The target is PXO1-140, from Bacillaceae.

Target sequence: MLSQVPGFLKFVLAKERRYVYLAVAEKKNKRILTHIVYRFGPLEKALEAMYEMRDDFENLFPLELKERGYDWEDINDWILSIETGYSKHGNKLVIY

Starting minibinder, 94 residues: SIKAKAFRLASKALAVVRHASAKDQREVVRRVVRIVLKIAKSKSKKRRKRLLRQLRKIQRQLRKRWGSLPPDSAALAADEAADDAEDAADDADN

In silico complex, binder last:
């Protein structure tokens, strides 16, 4: 079982579409490295899928995310961040 | 920060209605997101504190209606006391 590391949403603009990823930061040799750990897809489709994952968590939340230790509160917070444009720490998200 | 507190309260409110009907969930989402956005856009510290108190009141109302804790439980009373303490701390913080 991997150590739980807080994840954060990352947004990338490519060909005029915004893509949503889950990323984790890892400190390695005094550097901070960011790893993409899940791809939700283009923003509008990603949000629709994330609503389904929250609504039917037991069946639709990806197993790989459950195995990393994420739960219903995480998908709920990710959705809320997209809806408000702010992280749970009060920082404005960089959404291209 | 006040924005982080607002996010936390909104997140708790959505968790309380996790198993409510889709209609009720959408209504709660609309209410709490609107308030978080108002807090984010406000330049007035007093207005942000007032909005935060409103959000706490909504979260308390949701706990009473959809909460899983027994109505007279010590856990529910502790939650409400913590909310009251946070309101008092916010009011004292200038």
């Amino acid at each position: 079982m991997l150590s739980q590391v807080p994840g954060f949403l990352k947004f990338v603009l490519a060909k005029e579409r915004r893509y949503v990823y889950l990323a984790v930061a890892e400190k390695k040799n005094k550097r901070i490295l960011t790893h993409i750990v899940y791809r939700f897809g283009p923003l509008e489709k990603a949000l629709e899928a994330m609503y389904e994952m929250r609504d039917d968590f037991e069946n639709l939340f990806p197993l790989e995310l459950k195995e990393r230790g994420y739960d219903w509160e995480d998908i709920n917070d990710w959705i809320l961040s997209i809806e408000t444009g702010y992280s749970k720490h009060g920082n404005k998200l960089v959404i291209y | 920060s006040i924005k982080a507190k607002a996010f936390r309260l909104a997140s708790k409110a959505l968790a309380v209605v996790r198993h409510a009907s889709a209609k009720d969930q959408r209504e709660v989402v609309r209410r709490v997101v609107r308030i978080v956005l108002k807090i984010a856009k406000s330049k007035s510290k007093k207005r942000r504190k007032r909005l935060l108190r409103q959000l706490r009141k909504i979260q308390r109302q949701l706990r009473k209606r959809w909460g899983s804790l027994p109505p007279d439980s010590a856990a529910l009373a502790a939650d409400e006391a913590a909310d009251d303490a946070e309101d008092a701390a916010d009011d004292a913080d200038n």

All structures and binding effects described here are computed predictions, not experimental measurements.

## Design 1: S11→K

The mutation S11→K is predicted to be strongly damaging relative to the starting design, which serves as the incumbent, or best design so far. Binder S11 lies in helix 1 and hydrogen-bonds to target D77. With lysine there, the binder has no reliable placement on the target. A positive side chain near an aspartate looks attractive, but lysine carries its charge far from the backbone and probably cannot reproduce the short bond made by serine. The incumbent stays.

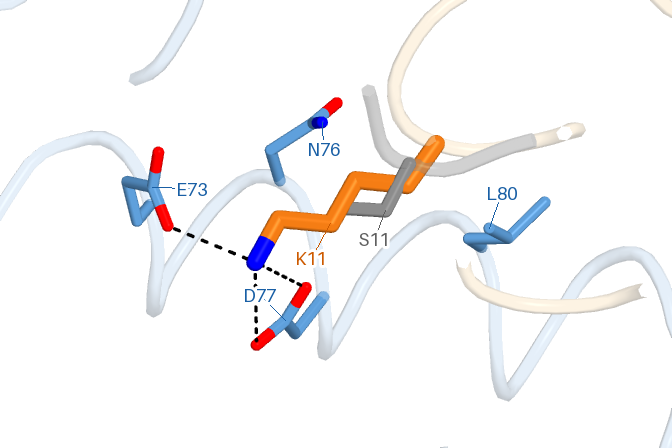
Binder S11→K beside target E73, N76, D77 and L80, with the old side chain in gray, the new one in orange and the target residues in blue. These views use one predicted model apiece and draw its polar contacts as dashes; the text counts only contacts that most of the models share.

## Design 2: F7→D/L37→E

Together, F7→D/L37→E are predicted to be severely damaging. In the incumbent, F7 of helix 1 rests against target helix residues D77, L80 and S81 and loop residues S87 and K88, while L37 of binder helix 2 meets target T84. The variant yields no trustworthy complex. Carboxylates are costly to remove from water, so they likely make poor substitutes for hydrophobic packing, although the share of each mutation is unknown. Neither is kept.

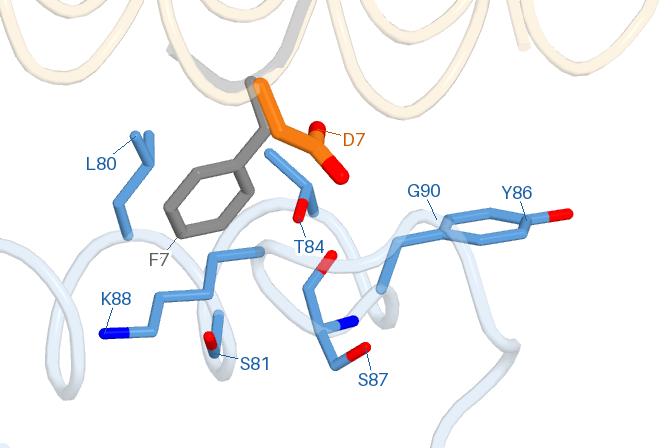
Binder F7→D, overlaid on the incumbent's pose, with target L80, S81, T84, Y86, S87, K88 and G90.

## Design 3: S11→R/V29→K

The pair S11→R/V29→K is predicted to be highly damaging. It removes the serine that bonds to target D77 and puts a long, charged side chain in binder helix 2, where V29 only grazes target E83. The binding mode becomes uncertain. Both new residues are positive and both positions lie near target acids, which suggests that opposite charges are not enough without suitable geometry. The incumbent is unchanged.

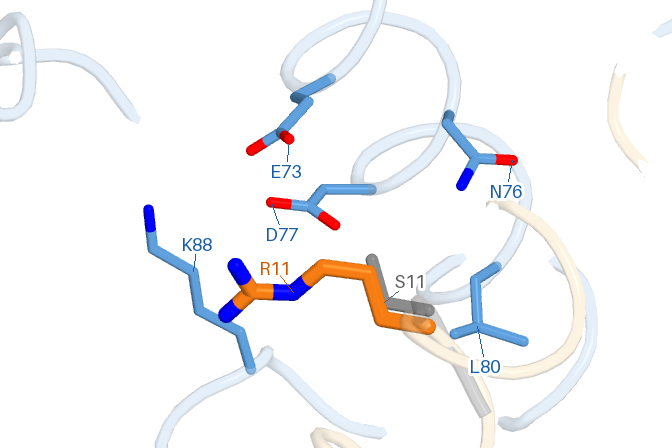
Binder S11→R with target E73, N76, D77, L80 and K88.

## Design 4: K3→L/V16→I

Two mutations in binder helix 1, K3→L/V16→I, are predicted to be very damaging in combination. The incumbent's K3 lies against target loop residues Y86 and G90, whereas its V16 makes no consistent contact with the target. The variant cannot be placed with confidence. Position 3 is the more obvious suspect because it is at the interface, but this design alone cannot exclude an effect of I16 on the binder's own packing. Both mutations are dropped.

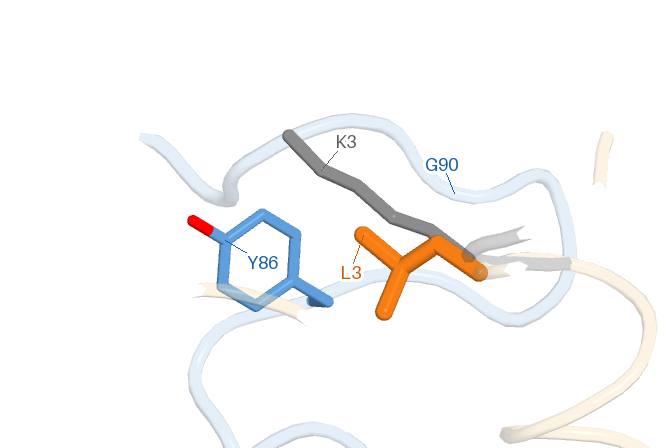
Binder K3→L, superimposed on the incumbent's pose, beside target Y86 and G90.

## Design 5: S11→D

On its own, S11→D is predicted to be strongly damaging. The serine hydroxyl can donate a hydrogen bond to target D77, but a charged aspartate cannot, and it brings a like charge close to that residue. No dependable bound arrangement emerges. Since positive and negative replacements both fare badly, loss of the serine's bond is a plausible common cause, perhaps compounded here by repulsion. S11 stays.

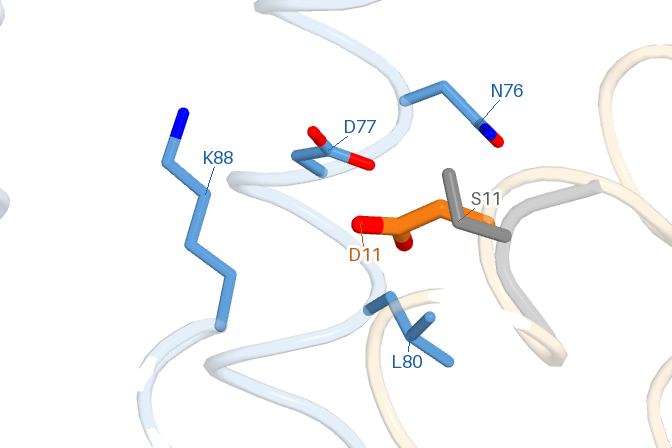
Binder S11→D, laid onto the incumbent's pose, with target N76, D77, L80 and K88.

## Design 6: F7→I

The prediction for F7→I is that it is severely damaging. The binder's phenylalanine spans the space between the target helix bearing L80 and the loop bearing S87 and K88, and with isoleucine the complex is no longer well defined. Isoleucine is hydrophobic too, but it is shorter and branches next to the backbone. The site therefore seems to need the shape and reach of the ring as well as its nonpolar surface. F7 is retained.

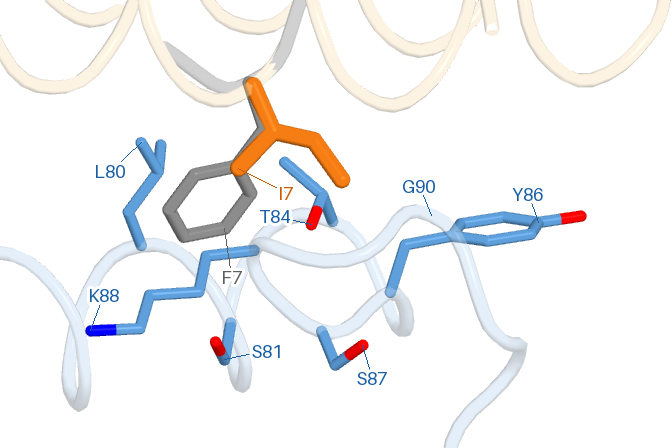
Binder F7→I, overlaid on the incumbent's pose, among target L80, S81, T84, Y86, S87, K88 and G90.

## Design 7: K3→L/A15→Q

Combining K3→L/A15→Q is predicted to be highly damaging. Besides changing the residue that meets target Y86 and G90, this design replaces binder A15, a small helix 1 residue touching target W72, with a longer polar one. The modelled placement is too uncertain to show new contacts. Glutamine might crowd the tryptophan, but it cannot be judged separately from K3→L. The starting design remains the incumbent.

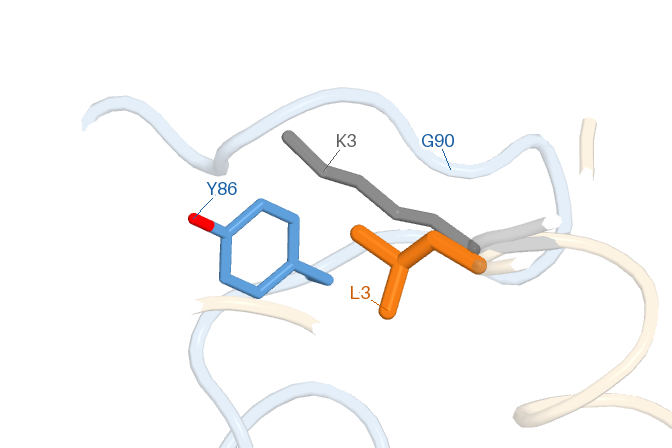
Binder K3→L, set onto the incumbent's pose, next to target Y86 and G90.

## Design 8: R18→W

In the binder loop after helix 1, R18→W is predicted to be very damaging. R18 lies against target W72, and the tryptophan variant finds no convincing position on the target. Arginine is flexible and ends in a flat, positive group that suits both aromatic rings and acidic surroundings. A bulky, neutral indole may be unable to fill that role, even though two tryptophans can stack in principle. R18 is kept.

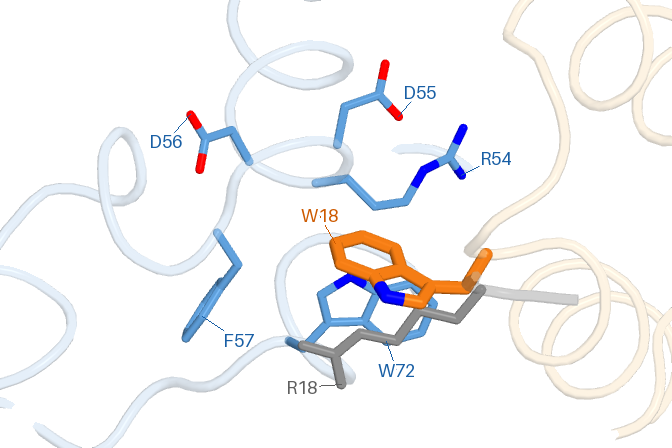
Binder R18→W with target R54, D55, D56, F57 and W72.

## Design 9: F7→I/A15→W

The double mutation F7→I/A15→W is predicted to be severely damaging. It takes away the ring that meets target L80 and the neighboring loop, and greatly enlarges the binder residue facing target W72. There is no reliable complex to inspect. Because F7→I already does great harm alone, the result shows only that W15 fails to rescue it. Neither mutation is carried forward.

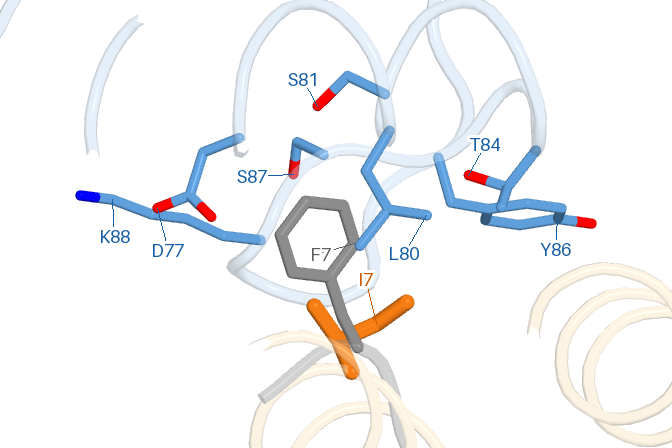
Binder F7→I, superimposed on the incumbent's pose, with target D77, L80, S81, T84, Y86, S87 and K88.

## Design 10: K3→L

Taken alone, K3→L is predicted to be strongly damaging. Where the incumbent holds K3 against target Y86 and G90, the leucine variant has no settled binding mode. This mutation is thus enough to account for designs 4 and 7, leaving the effects of V16→I and A15→Q unknown. The contacts do not explain why leucine does so poorly beside a tyrosine, though this position near the start of the binder helix may prefer a polar tip. The incumbent stands.

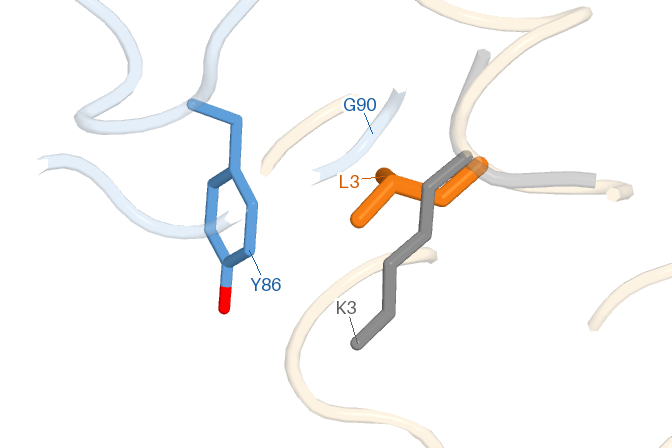
Target Y86 and G90 beside binder K3→L, with the variant laid onto the incumbent's pose.

## Design 11: A4→L/F7→V

As a pair, A4→L/F7→V are predicted to be highly damaging. Binder A4 in helix 1 touches target H89, and binder F7 reaches the same target loop at S87 and K88. Enlarging the first while shrinking the second leaves the binder's position unresolved. Valine probably shares the shortcomings of isoleucine, and leucine may crowd the loop, but the two effects are not separated. Both mutations are discarded.

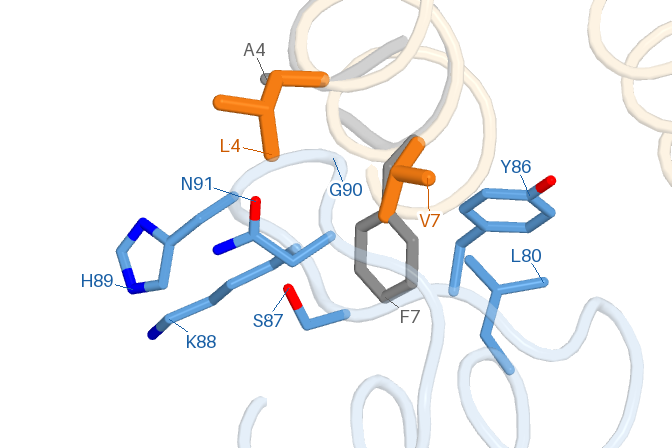
Binder A4→L/F7→V, overlaid on the incumbent's pose, with target L80, Y86, S87, K88, H89, G90 and N91.

## Design 12: S11→F

S11→F is predicted to be damaging, though less so than the charged replacements at this position. The hydrogen bond disappears, and binder F11 instead lies against target D77, L80, S87 and K88, much of the surface that F7 occupies in the incumbent. The binder shifts: its F7 leaves target D77 and L80 and gains G90, and its A4 loses target H89. Farther along, binder R18 forms a salt bridge with target D71, and binder A22 reaches target D55.

The new ring appears to compete with F7, and the added contacts seem to repay only part of what is lost. The incumbent keeps its serine.

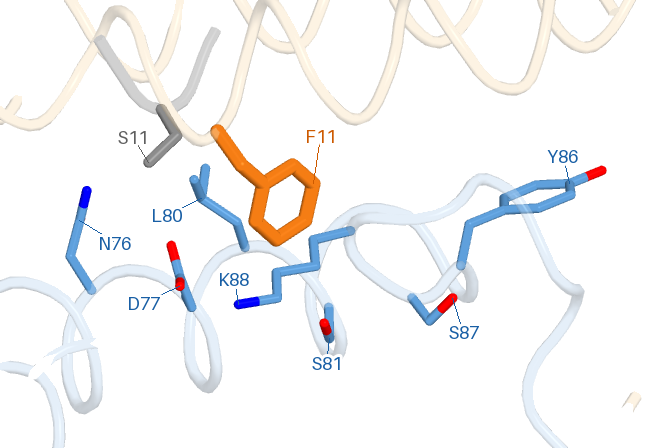
Binder S11→F among target N76, D77, L80, S81, Y86, S87 and K88.

## Design 13: F7→H

The exchange F7→H is predicted to be damaging. Binder H7 keeps contact with target L80, S87 and K88 and forms a hydrogen bond to S81, but no longer touches D77. Binder V33 also gains contact with target E83. A flat ring may explain why histidine does better than isoleucine, while its smaller, more polar surface may explain why it falls short of phenylalanine despite the new bond. It is not adopted.

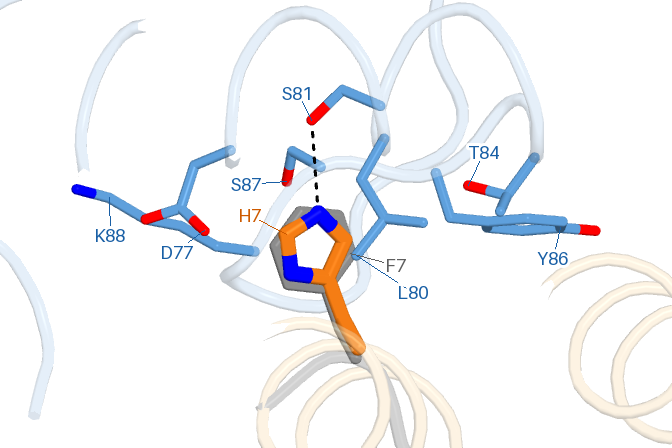
Binder F7→H with target D77, L80, S81, T84, Y86, S87 and K88.

## Design 14: F7→Y/L37→I

Jointly, F7→Y/L37→I are predicted to be severely damaging. Tyrosine adds a hydroxyl to the ring lodged between the target's helix and loop, and isoleucine moves the branch point of the side chain touching target T84. Small as these changes are, no credible complex results. The hydroxyl may lack room, or the isoleucine may fit poorly, and this design cannot tell which. The starting design is still the incumbent.

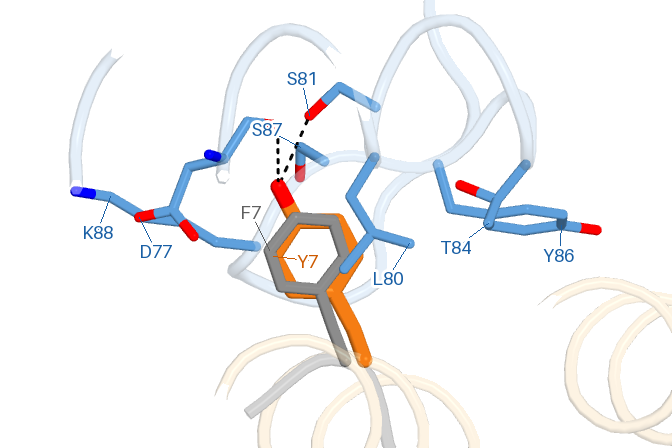
Binder F7→Y beside target D77, L80, S81, T84, Y86, S87 and K88.

## Design 15: K3→E

The charge reversal K3→E is predicted to be strongly advantageous. Binder E3 rests against target Y86 and G90 just as K3 does, but the binder shifts and its V33, in helix 2, gains contact with target E83.

The unchanged partners at position 3 do not explain so large a gain. Glutamate keeps the polar tip that leucine lacks, and negative charge generally stabilizes the first turn of a helix. It may also ease repulsion within this lysine- and arginine-rich part of the binder. Those explanations are inferences, but the gain belongs to this single mutation, and the design becomes the incumbent.

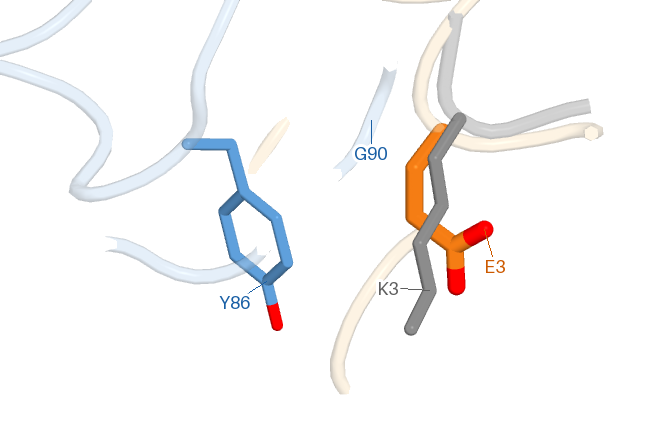
Binder K3→E next to target Y86 and G90.

## Design 16: V29→T/D87→E

Added to the incumbent carrying E3, V29→T/D87→E are predicted to be advantageous. Binder V29 only brushes target Y51, R54 and E83, whereas T29 sits against Y51 and hydrogen-bonds to R54. Threonine has nearly the shape of valine, with a hydroxyl in place of one methyl, which suits this partly polar patch. Binder position 87, in helix 4, has no persistent target contact before or after, and binder A10 loses its contact with target L80.

The new hydrogen bond makes T29 the likelier source of the gain, but neither mutation is tested alone. Both are carried forward.

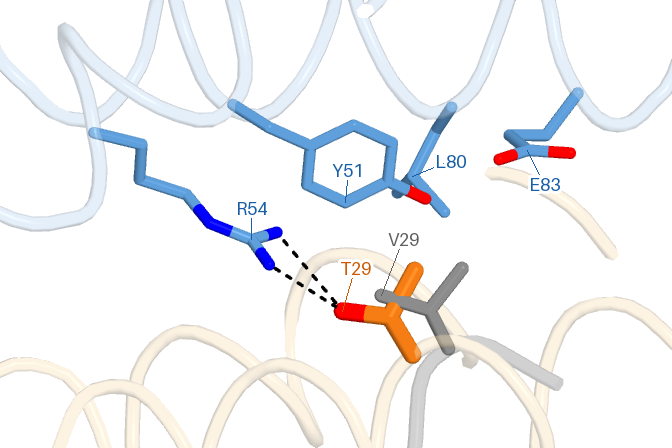
Binder V29→T with target Y51, R54, L80 and E83.

## What the predictions favor

The best design overall is design 16, which differs from the start by K3→E/V29→T/D87→E. It is predicted to bind far better than the starting design, and its interface is modelled with confidence.

Final sequence: SIEAKAFRLASKALAVVRHASAKDQREVTRRVVRIVLKIAKSKSKKRRKRLLRQLRKIQRQLRKRWGSLPPDSAALAADEAADDAEEAADDADN

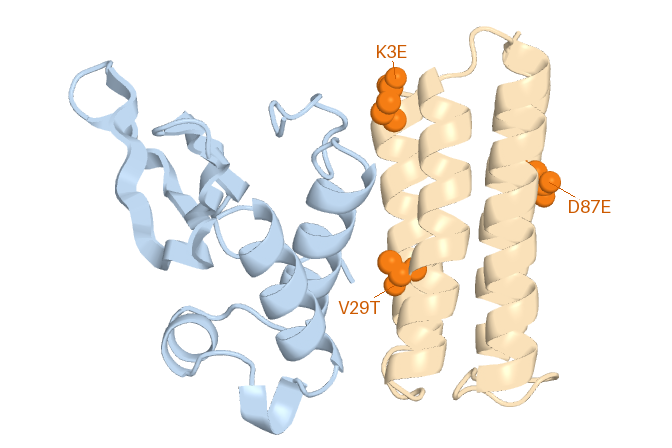
The whole final complex, with the target in pale blue, the binder in pale orange and the side chains of K3→E/V29→T/D87→E as orange spheres.

On binder helix 1, the predictions favor glutamate at position 3 beside target Y86 and G90, phenylalanine at 7 between target L80 and the loop around S87, and serine at 11 to hydrogen-bond with target D77. In the following loop, arginine at 18 is preferred to tryptophan against target W72. Binder A4 and L14 add packing, the former with target H89 and the latter with target N76 and L80.

On binder helix 2, the best model has a small hydroxyl-bearing residue, T29, bonded to target R54. Binder A22 touches target D55, while binder R26 forms a salt bridge with that aspartate and lies against target Y51. The nonpolar binder residues V33, V36 and L37 cover target T84, and binder A40 meets target Y86. None of these helix 2 positions is varied alone, so their preferences are less certain.

The predictions argue against leucine at binder position 3, smaller or more polar side chains at 7, and charged or bulky ones at 11. Although the target site is rich in acids, the designs that add positive charge near them fare badly. The favored binder keeps its phenylalanine ring and short serine bond, and presents an acidic side chain at the start of helix 1.